# Nanobody variants against a Flavobacterium HTH domain protein

The site on this HTH domain-containing protein from Flavobacterium posed a mixed chemical problem. Aliphatic and aromatic side chains lay among charges of both signs, beside a short strand and both ends of the chain. A binder had to cover the nonpolar surface while leaving the polar groups either paired or in water.

Target sequence: MDIRIIIKIHDLIKAKRAGNSEDLAERLGISVRTVYNYITFMKTELNAPIAYDSQNKKYNYERECELNFRG

Starting nanobody: QLQLVESGGGLVQPGGSLRLSCEASGFTVSSNNMYWYRQAPGKQRELVAFIDYKGREFQADSVKGRFTISRDNAKNTVYLQMNSLRPEDTAIYYCAKNRDGDDFPDKYWGKGTPVTVSS

The two are predicted to dock like this:
């Protein structure tokens, strides 16, 4: 797991530019399976309020989200 | 055989500080993602902080600005410096690492070190 990837996913979702898992995988240069692993970790361990909008086929935050990273 | 041994827990007054240690054997902490979790009675285990293999850190909102994760590669040890402790920080604190590869949910766990914050 790489925190830089978590930061990129967070920034994309916050900016409403994440798209779906395939879009994230292409943009980040990782597999779709690895995208799912990151999303799951962010939701379950980081308590990020990530939801999938099935009408617009994109990840978003259901409420304001701040994640605390250093280094 | 992999082993994680936490120490440094105890009883402390609100506003106090503690430093937890996690001594690792059977693997190198500098090559792994290392985690501190805590579990209060009757609550789910929650992530407190983690440090990735490149030394980048995450902190949970509940401990932001108060807890710092660090490592000493020469001692193969991970630390959690806990400052400005509050009664809600009372829990058993666990050190963890990912078992192997990219399997984020599957971890090796220490046995835990209890921390009590009470006046």
């Amino acid at each position: 797991m790489d925190i830089r990837i978590i930061i990129k996913i967070h920034d994309l979702i916050k900016a409403k530019r994440a798209g779906n898992s395939e879009d994230l995988a292409e943009r980040l240069g990782i597999s779709v399976r690895t995208v799912y692993n990151y999303i799951t970790f962010m939701k379950t361990e980081l308590n990020a309020p990530i939801a999938y909008d099935s009408q617009n086929k994109k990840y978003n935050y259901e409420r304001e989200c701040e994640l605390n990273f250093r280094g | 055989q992999l082993q994680l041994v936490e120490s440094g827990g105890g009883l402390v007054q609100p506003g106090g500080s503690l430093r937890l240690s996690c001594e690792a054997s059977g693997f190198t902490v500098s090559s792994n993602n290392m985690y501190w979790y805590r579990q209060a009675p009757g609550k789910q285990r929650e992530l407190v902080a983690f440090i990735d293999y490149k030394g980048r850190e995450f902190q949970a909102d509940s401990v932001k600005g108060r807890f710092t994760i660090s490592r000493d590669n020469a001692k193969n040890t991970v630390y959690l410096q806990m400052n400005s402790l509050r009664p809600e920080d009372t829990a058993i604190y666990y050190c963890a690492k990912n078992r192997d590869g990219d399997d984020f949910p599957d971890k090796y766990w220490g046995k835990g070190t209890p921390v009590t914050v009470s006046s």

All structures and binding outcomes described here were computed, not measured. Numbering runs sequentially along each chain, without an antibody scheme.

In the starting model, the binder's CDR2 reached from target Met1 and Ile3 to the target strand at Asn68 to Arg70. Binder Phe104, in CDR3, lay against the target helix carrying Tyr38 and Phe41, while framework residues hydrogen-bonded to target Glu45 and Asn68. Every mutation was made in the binder, and each variant was compared with the parent sequence, meaning the best design up to that point.

## Phe50Lys, Asp52Met and Gln59Lys

The predicted verdict on Phe50Lys, Asp52Met and Gln59Lys was strongly destabilizing for binding. In the parent's CDR2, Phe50 had covered target Met1, Ile3 and Phe41, Asp52 had hydrogen-bonded to the backbone of target Ile3, and the Gln59 backbone had paired with target Asn68. The variant could not be placed reliably. Burying lysine's charge was a plausible cost, though the mutations were not separated.

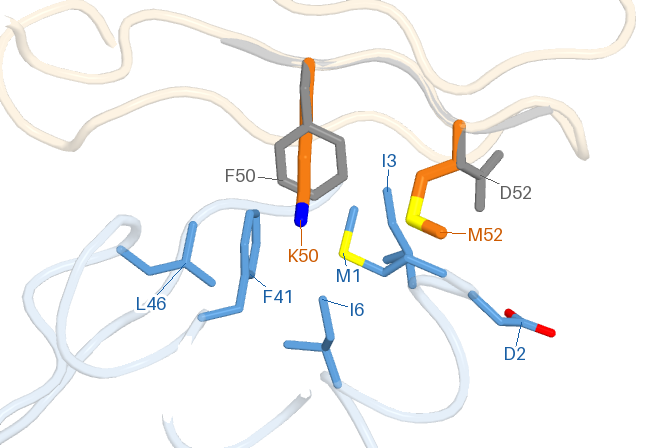
Phe50Lys and Asp52Met laid onto the parent's pose near target Met1, Ile3 and Phe41, with old side chains gray, new ones orange and target residues blue. Each close-up shows one of several predicted models, with close polar atoms joined by dashes; the text counts only contacts that most of the models share.

## Phe50Met, Asp102Tyr and Lys107Arg

The variant with Phe50Met, Asp102Tyr and Lys107Arg gave a predicted affinity loss. Methionine kept position 50 nonpolar but made it more flexible. In CDR3, Asp102 had only grazed target Met1 and Asn37, as Lys107 had target Glu45. No dependable pose emerged, so the cause remained open.

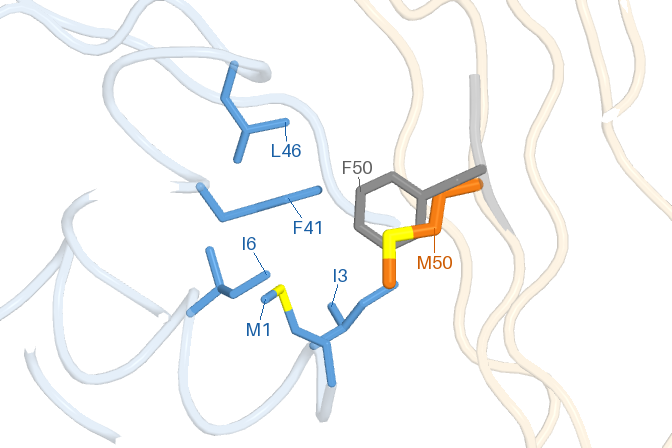
Phe50Met beside target Met1, Ile3 and Phe41.

## Phe50Ile

With Phe50Ile, predicted binding moved upward. Isoleucine met the same target residues as the ring had: Met1, Ile3 and Phe41. Its smaller, branched side chain may have fitted this nonpolar patch more comfortably, although the contacts alone did not explain the gain. This variant became the parent sequence.

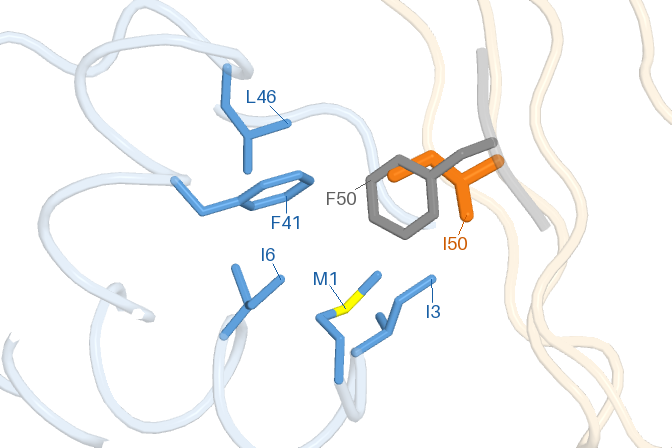
Phe50Ile among target Met1, Ile3 and Phe41.

## Phe58Tyr

The sequence containing Phe58Tyr was predicted to bind about as tightly as its parent. Either ring at this CDR2 position rested on target Leu46, Leu67 and Phe69, suggesting room for the hydroxyl. Binder Tyr53 gained contact with target Asp2, and binder Asp102 a backbone hydrogen bond to target Asn37, without evident benefit. The parent was kept.

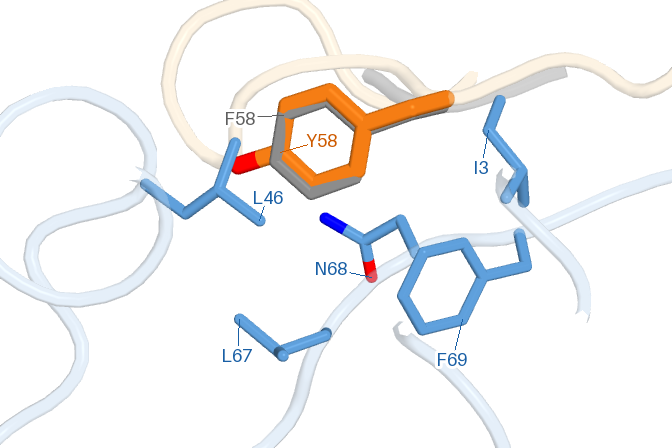
Phe58Tyr beside target Leu46, Leu67 and Phe69.

## Arg56Gln

Carrying Arg56Gln, the binder was expected to engage the target more readily. This CDR2 arginine had formed a salt bridge with target Asp2 but also sat near the like charge of target Arg4. Glutamine stayed against target Ile3 and Arg4 and hydrogen-bonded to the backbone of target Gly71, while binder Lys54 took over the salt bridge. Less repulsion and the new bond may both have helped. The mutation was carried forward.

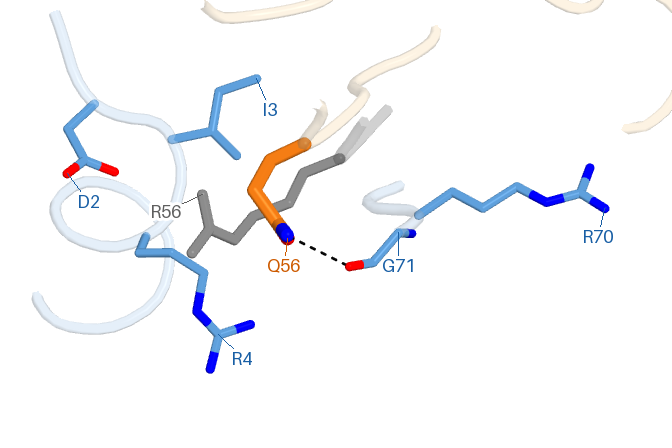
Arg56Gln with target Asp2, Ile3, Arg4 and Gly71.

## Phe58Met

Phe58Met was computed to be strongly destabilizing for binding. Methionine still reached target Leu46, Leu67 and Phe69, but binder Gln56 lost its hydrogen bond to target Gly71. A flexible chain probably supported this part of the interface less well than a broad, rigid ring. The parent stood.

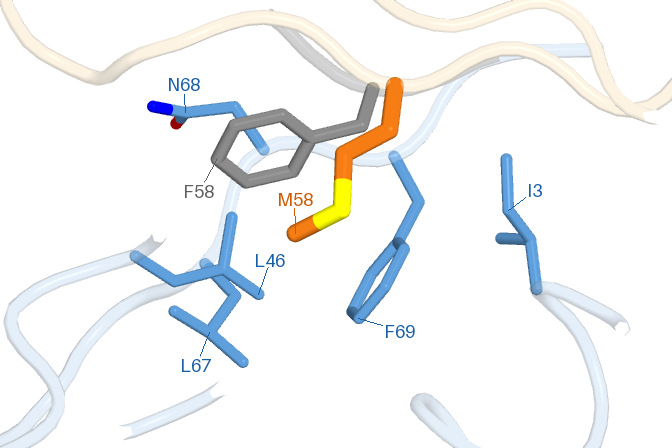
Phe58Met near target Leu46, Leu67 and Phe69.

## Glu57Lys, Gln59Leu and Phe104Glu

Together, Glu57Lys, Gln59Leu and Phe104Glu gave a large predicted affinity loss and were dropped. No trustworthy pose was obtained. Judging from the parent, lysine would have brought positive charge beside target Arg70, and glutamate would have put a carboxylate where Phe104 had covered target Met1, Asn37, Tyr38 and Phe41. Either could have hurt, as could the leucine beside target Asn68.

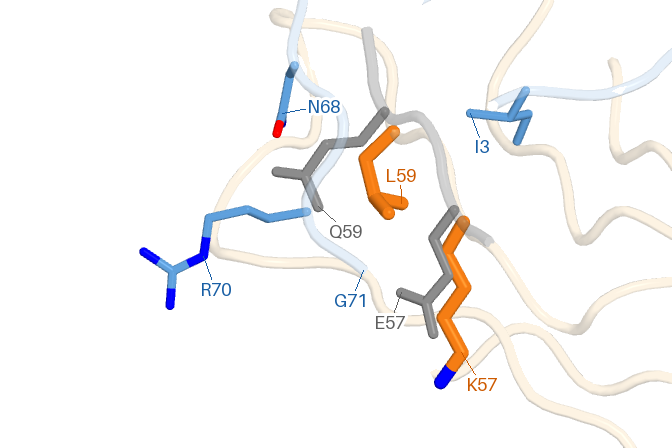
Glu57Lys and Gln59Leu with target Asn68 and Arg70.

## Glu57Thr, Gln59Tyr and Phe104Tyr

For Glu57Thr, Gln59Tyr and Phe104Tyr, the direction of predicted binding was sharply downward. Thr57 lost the backbone pairing with target Arg70, although Tyr59 kept its pairing with target Asn68. Tyr104 still touched target Phe41 but shifted toward target Thr40 and Glu45, and binder Gln56 lost its bond to target Gly71. The disturbance was too widespread to assign to one mutation, and none was kept.

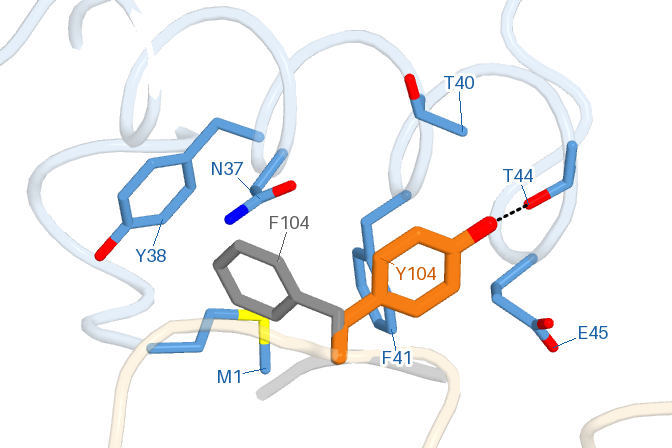
Phe104Tyr with target Met1, Tyr38, Thr40, Phe41 and Glu45.

## Phe58Val

The sequence containing Phe58Val was modelled as binding far more loosely. Valine retained target Leu46 and Phe69 and picked up target Ile3, but no longer reached target Leu67. It seemed too short to span the surface that the ring had covered, and it was not retained.

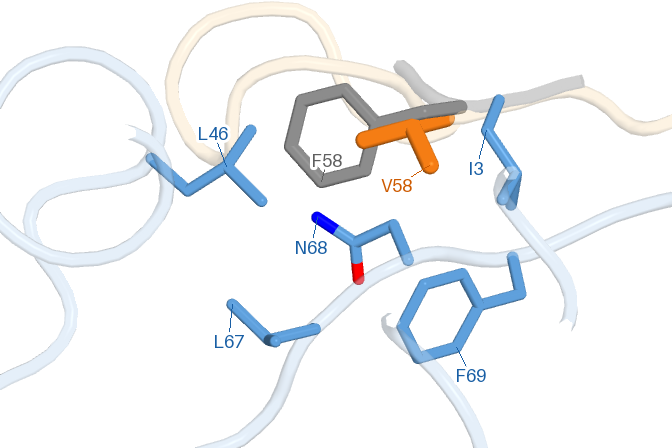
Phe58Val with target Ile3, Leu46, Leu67 and Phe69.

## Gln56Leu, Glu57Val and Phe104His

With Gln56Leu, Glu57Val and Phe104His, the binder was predicted to bind much less readily. Leu56 could not supply glutamine's hydrogen bond to target Gly71, whereas Val57 preserved the backbone pairing with target Arg70. The more polar His104 merely brushed target Asn37, and binder Tyr35 and Ile50 lost contact with target Met1. Loosened nonpolar packing probably contributed. The parent was unchanged.

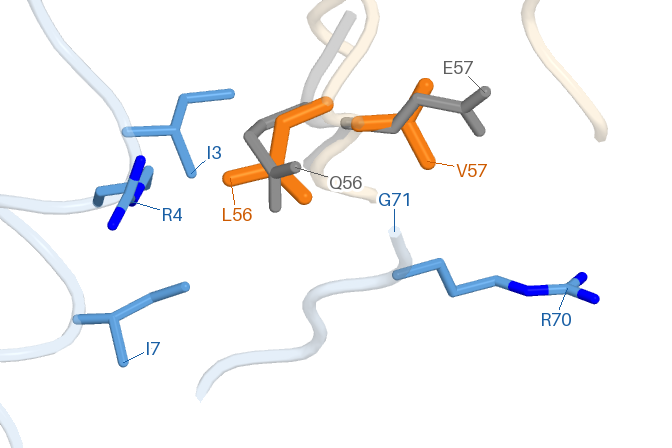
Gln56Leu and Glu57Val near target Ile3, Arg4, Arg70 and Gly71.

## Asp52Leu

The computed verdict on Asp52Leu was strongly destabilizing for binding. Aspartate had hydrogen-bonded to the backbone of target Ile3, which leucine's side chain cannot do. That bond may have outweighed repulsion from nearby target Asp2, but the variant gave no reliable pose to confirm this. Aspartate stayed.

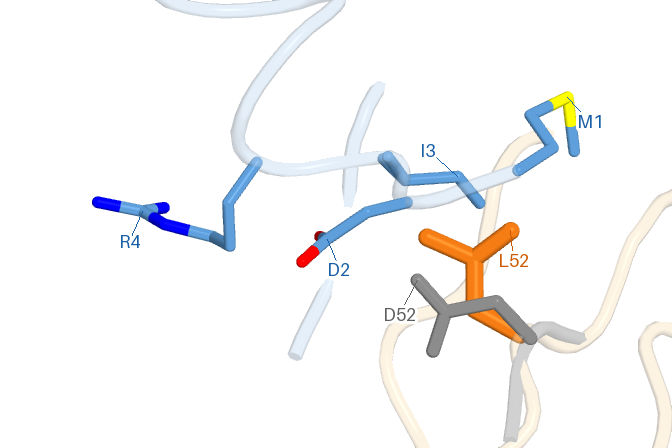
Asp52Leu laid onto the parent's pose beside target Met1, Asp2, Ile3 and Arg4.

## Gln56Asn, Glu57Thr and Phe58Tyr

Gln56Asn, Glu57Thr and Phe58Tyr led to a predicted affinity loss and were set aside. The shorter Asn56 gave up both contact with target Arg4 and the hydrogen bond to target Gly71. Thr57 stayed paired with target Arg70 and added a bond to its backbone, while Tyr58 kept the ring's contacts. This pointed tentatively to position 56.

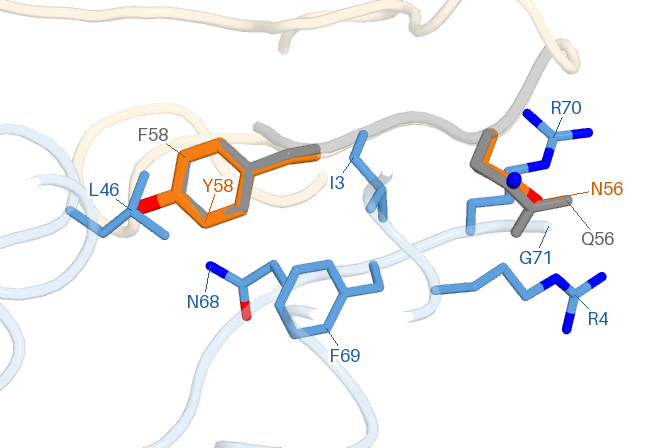
Phe58Tyr and Gln56Asn with target Ile3, Arg4, Leu46, Phe69 and Gly71.

## Gly55Asp, Gln56Tyr and Phe58Tyr

Gly55Asp, Gln56Tyr and Phe58Tyr moved predicted binding upward. Tyr56 lay across target Ile3, Arg4 and Gly71 without glutamine's hydrogen bond. Asp55 skimmed target Arg70 and Gly71, where glycine had made no lasting contact, and Tyr58 kept the ring's partners. Binder Lys54 lost its salt bridge to target Asp2. Broader packing at position 56 may have offset the lost bonds, but no variant isolated it. All three mutations entered the parent sequence.

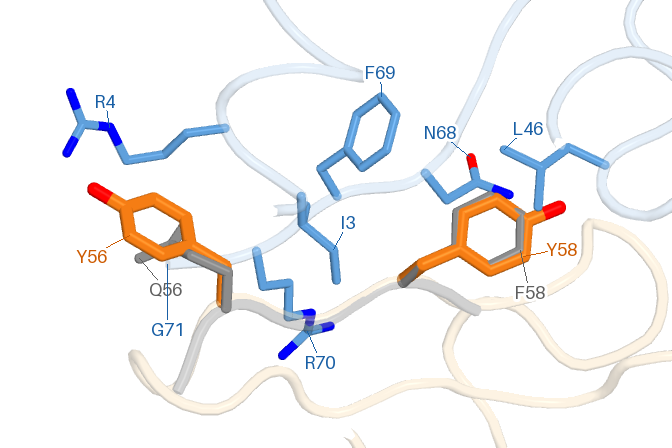
Phe58Tyr and Gln56Tyr with target Ile3, Arg4, Leu46, Phe69 and Gly71.

## Glu57Trp

The sequence containing Glu57Trp was predicted to bind more loosely. Tryptophan kept the backbone pairing and packing with target Arg70, but binder Lys64, in the framework, lost its hydrogen bond to target Asn68. Added bulk or the removal of negative charge near the arginine might have been responsible. Glutamate was retained.

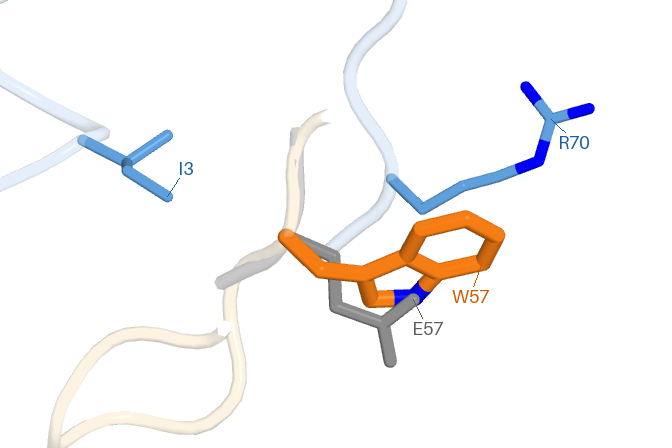
Glu57Trp beside target Ile3 and Arg70.

## Phe104Ile

Bearing Phe104Ile, the binder was expected to bind less readily. Phenylalanine had spanned target Met1, Asn37, Tyr38 and Phe41, whereas isoleucine held no consistent contact. Hydrophobicity alone seemed insufficient without the ring's reach and flat face. The parent was kept.

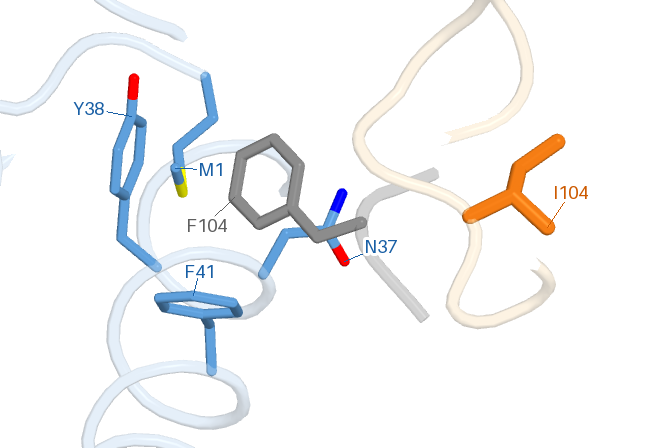
Phe104Ile with target Met1, Asn37, Tyr38 and Phe41.

## Tyr53Phe, Tyr56Arg and Glu57Ala

Tyr53Phe, Tyr56Arg and Glu57Ala were jointly predicted to be destabilizing for binding. Phe53 still touched target Asp2 but lacked the hydroxyl that had hydrogen-bonded to it. Arg56 formed a salt bridge with that aspartate, yet traded packing on target Arg4 and Gly71 for a positive charge near the former. Ala57 remained paired with target Arg70. The individual costs were unresolved, and the variant was dropped.

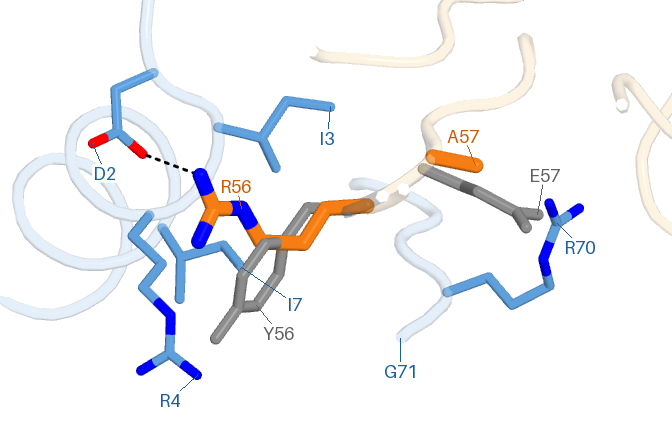
Tyr56Arg and Glu57Ala with target Asp2, Ile3, Arg4 and Arg70.

## Tyr58Gly

Tyr58Gly gave a large predicted affinity loss. Removing the side chain ended the packing against target Leu46, Leu67 and Phe69. Binder Ile50 also came away from target Phe41, and binder Glu57 stopped resting on target Arg70, suggesting that the ring had helped seat its neighbors. Tyrosine stayed.

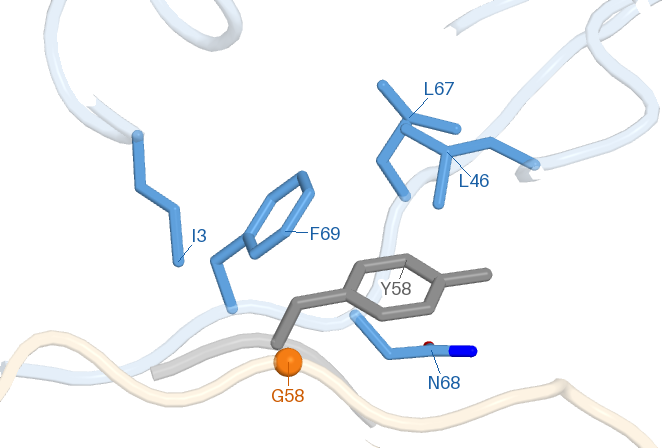
Tyr58Gly with target Leu46, Leu67 and Phe69.

## Ile50Phe, Tyr53Thr and Lys54Tyr

With Ile50Phe, Tyr53Thr and Lys54Tyr, predicted binding went steeply downward. Phe50 kept isoleucine's partners, but Thr53 lost hold of target Asp2, and binder Tyr35 left target Met1. Tyr54 removed a positive charge near target Arg4 and settled against it and target Asp2. The earlier preference for isoleucine suggested that the reversion contributed, though its share was unknown. None was carried forward.

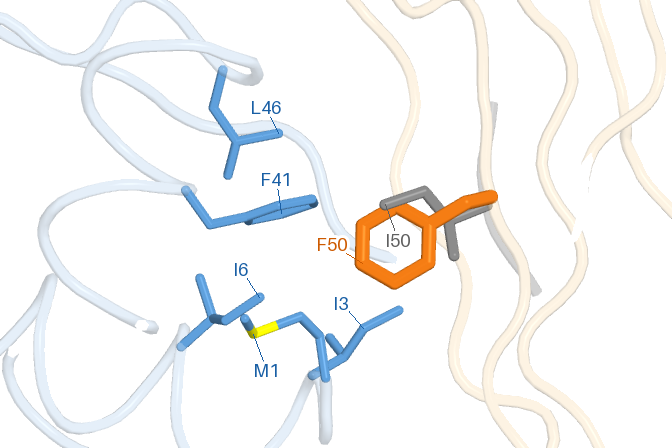
Ile50Phe among target Met1, Ile3 and Phe41.

## Asp102Leu

With Asp102Leu, the binder was predicted to bind much as before. Aspartate had only grazed target Asn37, and leucine found no lasting partner, consistent with a CDR3 side chain at the rim of the interface. The parent was retained.

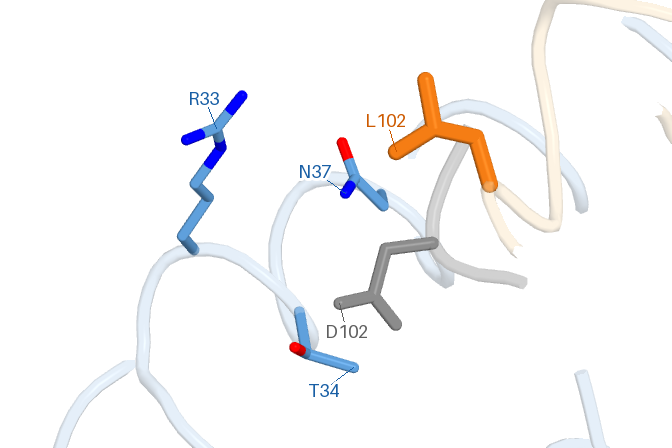
Asp102Leu near target Arg33, Thr34 and Asn37.

## The resulting sequence

The best design overall differed from the start by Phe50Ile, Gly55Asp, Arg56Tyr and Phe58Tyr, all in CDR2. It ranked far above the start in predicted binding, and its interface was modelled with confidence.

Final nanobody: QLQLVESGGGLVQPGGSLRLSCEASGFTVSSNNMYWYRQAPGKQRELVAIIDYKDYEYQADSVKGRFTISRDNAKNTVYLQMNSLRPEDTAIYYCAKNRDGDDFPDKYWGKGTPVTVSS

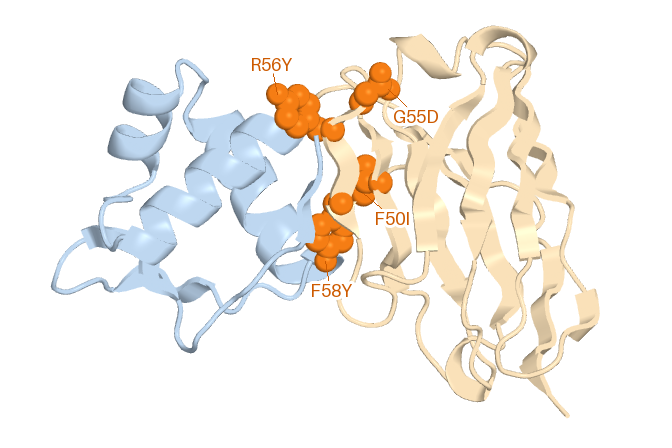
The whole final complex, with the target pale blue, the binder pale orange and side chains that differ from the start as orange spheres.

## What this target wants from a binder

The predictions favored nonpolar side chains matched in shape to each patch. At binder position 50, isoleucine did better than phenylalanine against target Met1, Ile3 and Phe41. Binder position 58 called for phenylalanine or tyrosine over target Leu46, Leu67 and Phe69. Binder position 104 fared best with phenylalanine against the target helix, although only isoleucine was tried alone there.

Around these patches, the favored designs kept binder Asp52 bonded to the backbone of target Ile3, and the backbones of binder Glu57 and Gln59 paired with the target strand. At binder position 56, beside target Arg4, they carried an uncharged side chain with good reach: glutamine, or tyrosine in company with Asp55 and Tyr58. Binder position 102 tolerated leucine without gain.

The predictions argued against giving the binder a small or flexible residue at 58, leucine at 52, positive charge at 56 or tryptophan at 57. They also disfavored every combination that put a charge at 50 or 104, where the target offered mostly nonpolar surface.